Substitutions in a minibinder against a Rhodanobacter carboxylesterase

Target, pimeloyl-ACP methyl ester carboxylesterase from Rhodanobacter (possibly a single domain): MLVRRYGKPTVGCVVFFPGQHGILSAYEEDIFPAFAAKGIAVLAVAYPRQNGAHGTSHLNEILALGARVVASAQSTCPGQRVVVYGRSLGSMVAAYVAARSQLTGLILESAAPARSSAIRLRLSARWYLAPLALLPVSRLLPHDYSLAEALSNTRGVPAVVFQGTADSETPLSFLRVAGVPDNLRLVVVSGGSHPTTYLLARDRIIKAALSMLWSQWS

Starting design, a 90-residue minibinder: MPRILKYVRVTYLGKDKNGNPRYRVILRTRDKDGRRRRRRSKGLTLPLKQRRGYVKIKFTNLDDDDYEIVVKIPRAMLQLPDFEIVDMEV

Backbone model:
Amino acid sequence: MLVRRYGKPTVGCVVFFPGQHGILSAYEEDIFPAFAAKGIAVLAVAYPRQNGAHGTSHLNEILALGARVVASAQSTCPGQRVVVYGRSLGSMVAAYVAARSQLTGLILESAAPARSSAIRLRLSARWYLAPLALLPVSRLLPHDYSLAEALSNTRGVPAVVFQGTADSETPLSFLRVAGVPDNLRLVVVSGGSHPTTYLLARDRIIKAALSMLWSQWS
Amino acid sequence: MPRILKYVRVTYLGKDKNGNPRYRVILRTRDKDGRRRRRRSKGLTLPLKQRRGYVKIKFTNLDDDDYEIVVKIPRAMLQLPDFEIVDMEV
């Protein structure tokens, strides 16, 4: 697995888990330099390509690799201060990695409450697949990963989710209907869509990371 | 003989006498036998006005092979006084 580090850590590190396609271009042009300017090195994960594997087995592979990246970051970052930041699919990865690691903090962006919720929505987005969204998708999965399960194992770690009101891929309503875990602070980003929430919340995301890193400092 | 790019480092070298920032790009590659080679560009001078997009740096004749490696460096990262972009294998 390749990890790209942006900047030199003087305050601490952020390990970033991107969305399903692993596209970093917009983030490395904007928010990663902003982190680096604050003395926060960003370690962006590049997911391995799927060679015919889909669904749960690929996600399990990503989770295992993510835990190794966090352990590596903890060994090289000041005071072992590591915040994990996950976007979209990467938000589920980040939450489950946090359940397996001693982290300084957890930041989620554009999260789905469960993997089955994201699958259901993708099916309904195309007319020829929409009838499949009526199936009990959670029962068809060998394991339906959820924020509730992941966050139940991350007590004592500060955690926040940034969710856009105009996000049609991971809607805010899905989080509110499922219920936000009591150890996960919800930040609503007015007008944020799936690709734009991080831009609108940029300063708040960086401030949250700094707050988490400084709280462990003291 | 094809080589696999394993490592890129971009290092700020200061400004030239005209105030333009200079950078060094260091590449490490491996061949099929796992042997590592390190290549270093000459200093690059880049204008600071453009904040979006990427600088593309093309390398040919890397390790005396006639092949091409294109490295994309985000312009926003080039505006930092001291930075590294480091690909790590974990």

The site lay around the target's N-terminal strand, Met1 to Tyr6, and the loop residues Gly7 and Lys8, with Leu43 on another strand. Helices contributed an acidic group (Glu28, Glu29, Asp30), a nonpolar group (Pro33, Ala36, Ala37), and Ser25, Arg68, Val69, Ser72 and Leu199.

Every structure and outcome described here was computed, and no affinity was measured. Each mutant was made from the best design so far and compared with it. At first this was the starting design, which could not be placed on the target with confidence. Substitutions always refer to the binder.

1. Glu84His/Ile85Leu/Glu89Asn underperformed the starting design in silico. All three positions lay in the binder's sixth and last strand, which lost two negative charges and a β-branched side chain. Neither design had a reliable binding mode, so no contact could account for the difference.

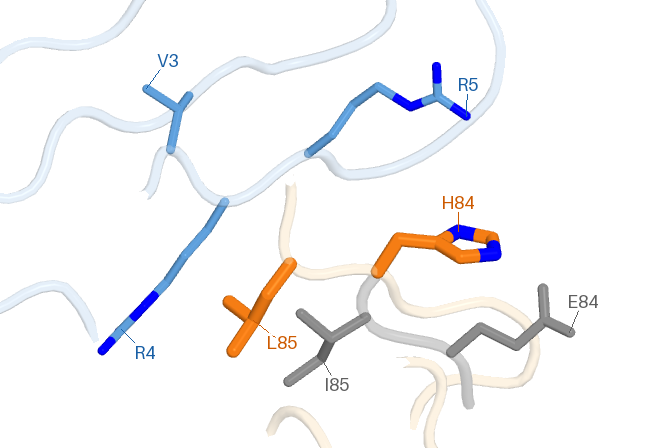
Glu84His and Ile85Leu near target Val3, Arg4 and Arg5, with the old binder laid onto the new pose, old side chains in gray, new ones in orange and target residues in blue. Each close-up shows one of several predicted models, with close polar atoms joined by dashes; the text follows the consensus of the predictions, so the two can differ.

2. Ala76Glu/Met77Ile/Glu89Gln was predicted to destabilize the complex. The binder's helix acquired a charge and a β-branched residue, while the last strand lost an acid. The placement on the target remained uncertain.

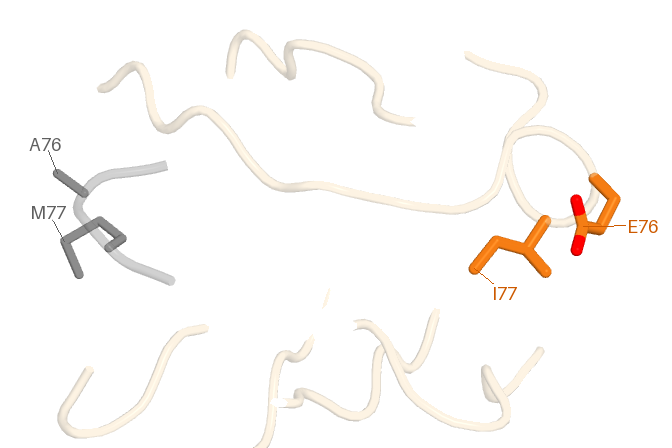
Met77Ile and Ala76Glu, with the old binder laid onto the new pose and no target residue near enough to draw.

3. Leu80Glu/Glu84Asp/Met88Leu was expected to be a weaker binder than the starting design. It made the loop after the helix more acidic and shortened two side chains in the last strand. Again there was no dependable interface to interpret.

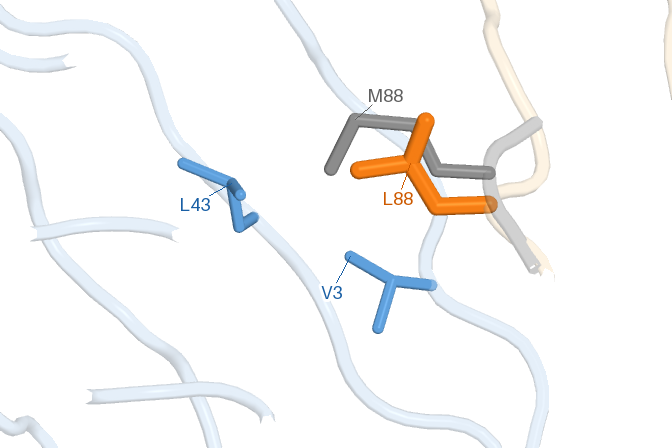
Met88Leu with target Val3 and Leu43.

4. Pro74Ala/Ala76Gly/Asp87His underperformed in silico. Removing a proline from the fifth strand and putting glycine in the helix would tend to loosen the backbone, and the last strand also lost a charge. With the docking unresolved, the cause stayed open.

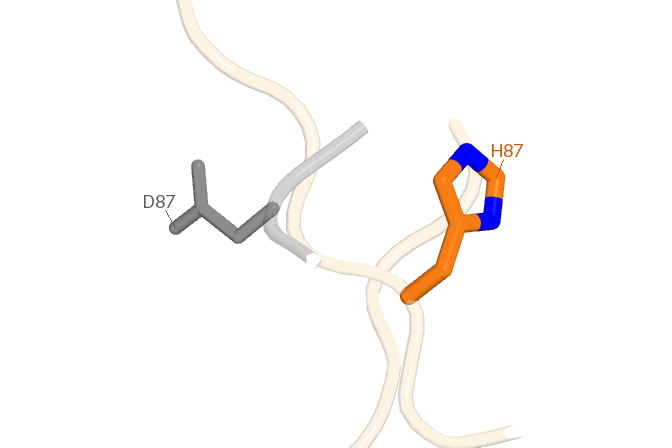
Asp87His, with the old binder laid onto the new pose and the target too distant to draw.

5. For Arg52Tyr/Gly53Asn/Ile85Arg, the prediction was a less stable complex. Two neighboring loop residues were replaced, and a hydrophobic strand residue became positively charged. No trustworthy contacts emerged to distinguish their effects.

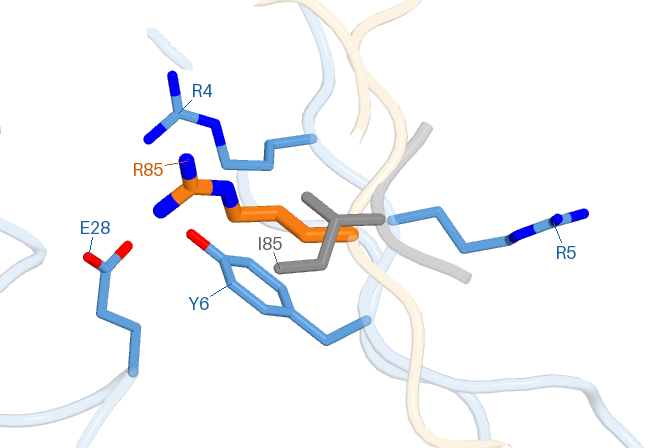
Ile85Arg with target Arg4, Arg5, Tyr6 and Glu28.

6. Arg52Met/Pro74Leu/Glu89Asp was expected to bind more weakly. It placed flexible hydrophobic side chains in a loop and in the fifth strand, and shortened an acid near the C-terminus. The binder still had no settled position.

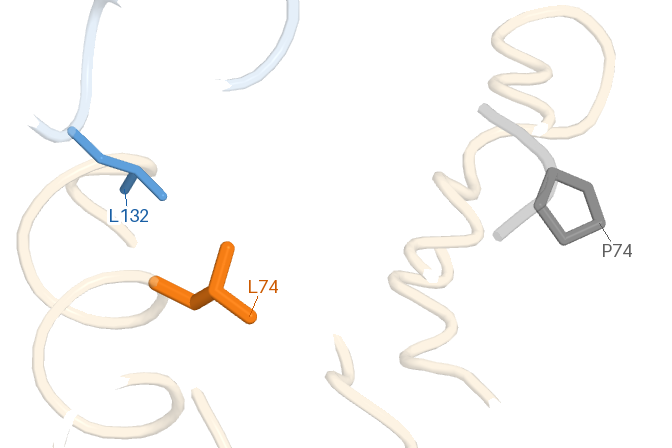
Pro74Leu near target Leu132, with the old binder laid onto the new pose.

7. Tyr54Ala/Ala76Leu/Glu84Pro also underperformed in silico. The fourth strand lost an aromatic ring, the helix gained bulk, and proline removed a backbone hydrogen-bond donor from the last strand. No binding mode was defined, and the starting design remained the best design so far.

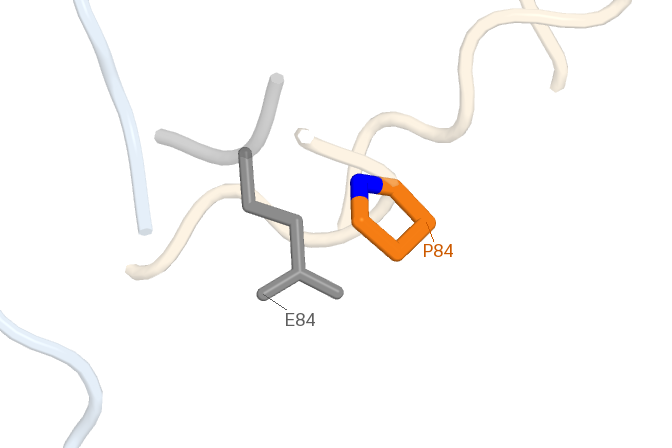
Glu84Pro, with the old binder laid onto the new pose and no target residue within drawing range.

8. Asp82Glu/Ile85Val/Met88Phe was predicted to stabilize the complex greatly, and all three substitutions were carried forward. A defined interface appeared, with the binder's last strand running along the target's N-terminal strand. Binder Phe88 formed a main-chain hydrogen bond with target Val3 and rested against Val3 and Leu43. Binder Val85 lay against target Arg4, whereas Glu82 made no lasting contact. An aromatic ring covering a hydrophobic patch could plausibly have held the two strands in register, but the substitutions arrived together and none could be credited alone.

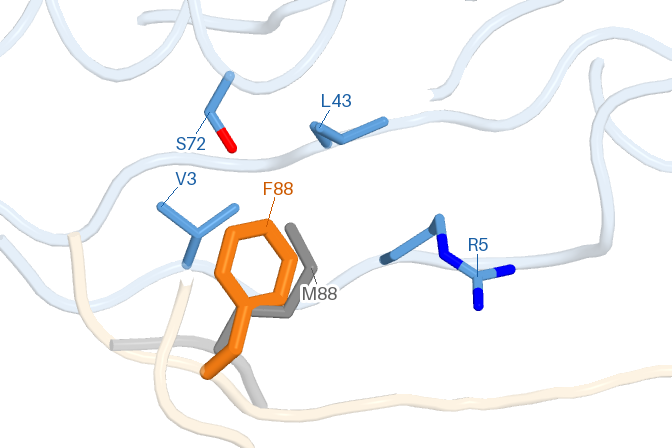
Met88Phe with target Val3, Arg5, Leu43 and Ser72.

9. Arg40Ser/Ile69Val/Val85Ile left the predicted stability essentially unchanged and was not kept. Binder positions 40 and 69, in the third and fifth strands, had no persistent contact with the target before or after. Ile85 leaned on target Arg4 as valine had, suggesting that either β-branched residue could serve there.

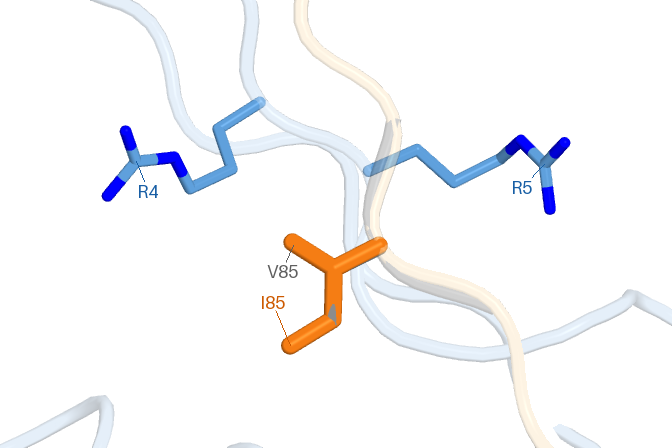
Val85Ile with target Arg4 and Arg5.

10. Arg40Glu/Asp87Glu/Phe88Glu underperformed the best design so far in silico. Binder position 40 stayed out of contact, and Glu87 preserved both the packing and the salt bridge with target Arg4. Glu88 kept the main-chain bond to target Val3 and gained a salt bridge with Arg5, but gave up the ring's packing on Val3 and Leu43. Elsewhere, binder Val85 reached target Tyr6, while binder Met77 parted from target Ala36 and binder Val90 from target Arg68. The new ion pair probably did not repay the lost hydrophobic contact, although the other substitutions may have contributed.

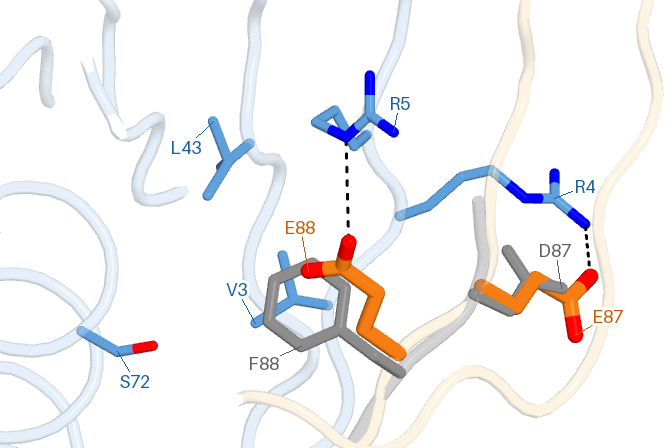
Phe88Glu and Asp87Glu with target Val3, Arg4, Arg5, Leu43 and Ser72.

11. Tyr54Trp/Leu80Ala/Asp87Asn was expected to be a much weaker binder, and the defined binding mode disappeared. Binder Tyr54 had hydrogen-bonded to target Glu28 and lain against Glu28 and Glu29. Leu80, in a binder loop, had covered target Ala36 and Ala37, and binder Asp87 had touched target Arg4 and paired with its charge. Tryptophan lacks the phenolic hydroxyl, alanine has little reach, and asparagine cannot form a salt bridge. Any of these changes, or their sum, could explain the collapse.

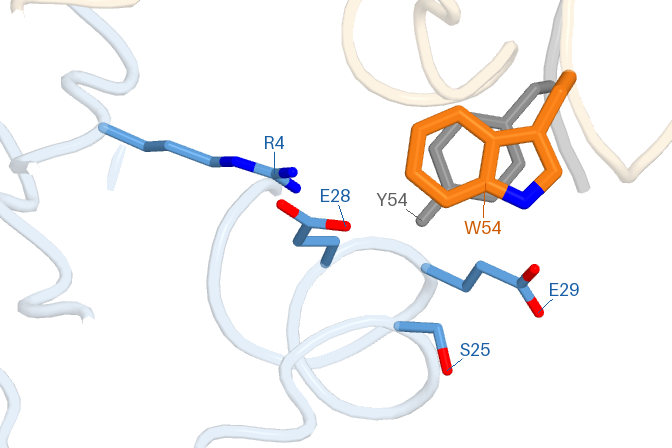
Tyr54Trp with target Arg4, Ser25, Glu28 and Glu29.

12. Thr11Ser/Ala76Gly/Val85Ile performed about as well in silico as the best design so far, which was retained. Binder position 11, in the first strand, made no stable contact in either form. In the helix, Ala76 had sat against target Pro33, whereas glycine only grazed Pro33 and Glu29. Binder Ile85 touched target Tyr6 as well as Arg4. The small loss and gain may have canceled, or neither may have mattered much.

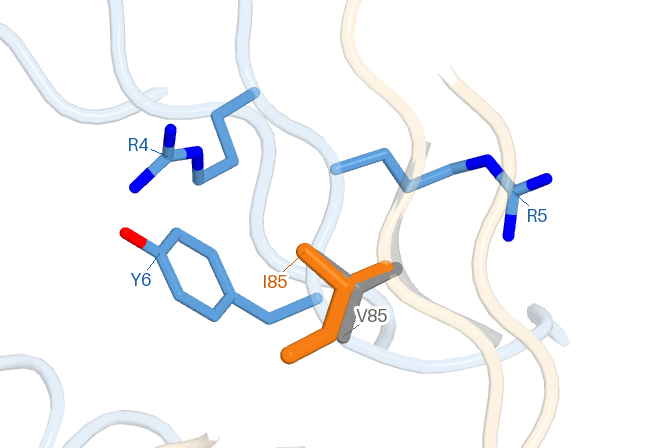
Val85Ile with target Arg4, Arg5 and Tyr6.

13. Leu62Pro/Tyr67Asn/Val85Ile outperformed the best design so far in silico and replaced it. Binder loop positions 62 and 67 had no sustained contact with the target before or after, and Ile85 met target Arg4 just as valine had, so the contacts did not explain the gain. Val85Ile had already appeared in two neutral mutants. The loop substitutions may therefore have acted through the binder's own conformation, since proline and asparagine often suit turns. The return to isoleucine also indicated that the interface of mutant 8 did not depend on valine.

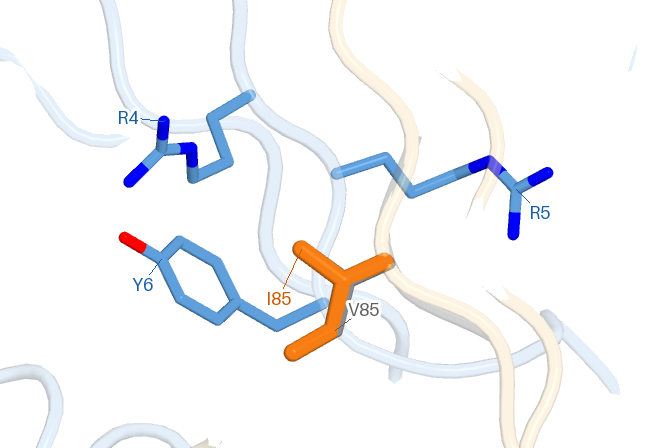
Val85Ile beside target Arg4, Arg5 and Tyr6.

14. Val8Ala/Arg52Ser/Asp87Glu was predicted to destabilize the complex severely. Binder position 8, in the first strand, had no steady partner on the target. Binder Arg52 had only brushed target Glu29, Asp30 and Leu199, and serine lost even that. Glu87 kept the salt bridge with target Arg4 and added packing against it. Elsewhere, binder Gly53 lost its backbone hydrogen bond to target Glu29, binder Tyr54 no longer lay against Glu29, and binder Glu89 left target Leu2. Arginine may have helped hold its loop near the acidic helix, but a smaller residue at position 8 could also have disturbed the fold, and the longer acid could have shifted the last strand.

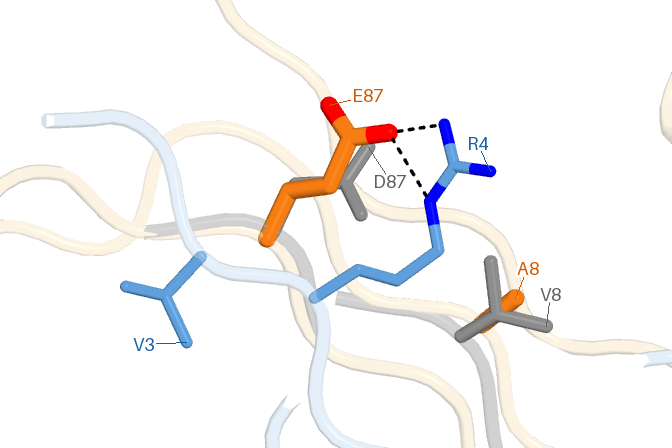
Asp87Glu and Val8Ala, with target Val3 and Arg4.

15. With Met77Ala/Glu84Lys/Phe88Tyr, a weaker binder was expected. Binder Met77 had spanned target Tyr6, Pro33 and Ala36, whereas alanine scarcely reached Pro33. Binder Glu84 had formed a salt bridge with target Arg5 and rested against Lys8. Lysine kept the main-chain bond to target Gly7, but lost the bridge and brought a like charge close to Lys8. Binder Tyr88 retained its bond and packing with target Val3 but no longer touched Leu43. New contacts from binder Phe83 to target Tyr6 and Gly7, and a hydrogen bond from binder Tyr54 to the backbone of target Ser25, apparently did not compensate. Each substitution offered a plausible reason for the decline.

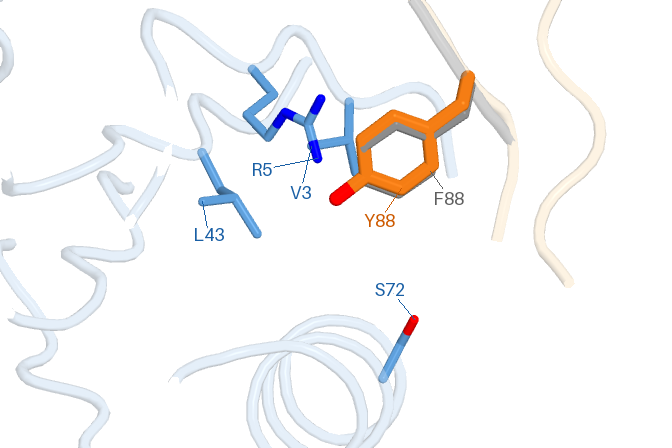
Phe88Tyr with target Val3, Arg5, Leu43 and Ser72.

The best design overall was mutant 13, which differed from the start by Leu62Pro/Tyr67Asn/Asp82Glu/Met88Phe. It far outperformed the starting design in silico, and its interface was predicted with confidence.

Final design: MPRILKYVRVTYLGKDKNGNPRYRVILRTRDKDGRRRRRRSKGLTLPLKQRRGYVKIKFTNPDDDDNEIVVKIPRAMLQLPEFEIVDFEV

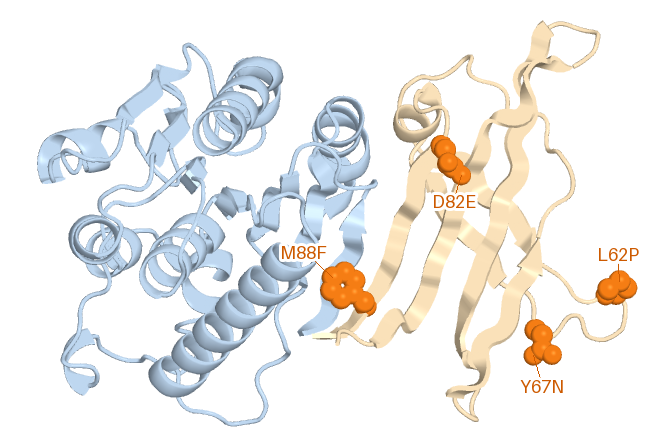
The final complex, with the target in pale blue, the binder in pale orange and the side chains that differ from the start as orange spheres.

The predictions favored a binder that paired a strand with the target's N-terminal segment. Binder Glu84, Val86, Phe88 and Val90 made main-chain hydrogen bonds to target Gly7, Arg5, Val3 and Met1, respectively. The preferred side chains along this strand were acids at 84 and 87 for target Arg5 and Arg4, isoleucine or valine at 85 against Arg4, and phenylalanine at 88 over Val3 and Leu43. At the strand's end, binder Glu89 lay against target Leu2, and binder Val90 against target Arg68, Val69 and Ser72.

Beside the strand, the models favored substantial hydrophobic side chains at binder positions 77 and 80, with methionine covering target Tyr6, Pro33 and Ala36 and leucine covering Ala36 and Ala37. Binder Ala76 added a small, apparently dispensable contact with target Pro33. The target's Glu28 and Glu29 were engaged by the binder's Gly53 backbone, Tyr54 and Pro74, with Arg52 nearby.

Because every mutant combined substitutions, the individual preferences remained inferences. On that basis, the predictions argued against a positive charge at binder position 84, a neutral or longer residue at 87, a charged or hydroxylated side chain at 88, truncation of Arg52, Met77 or Leu80, and tryptophan in place of Tyr54.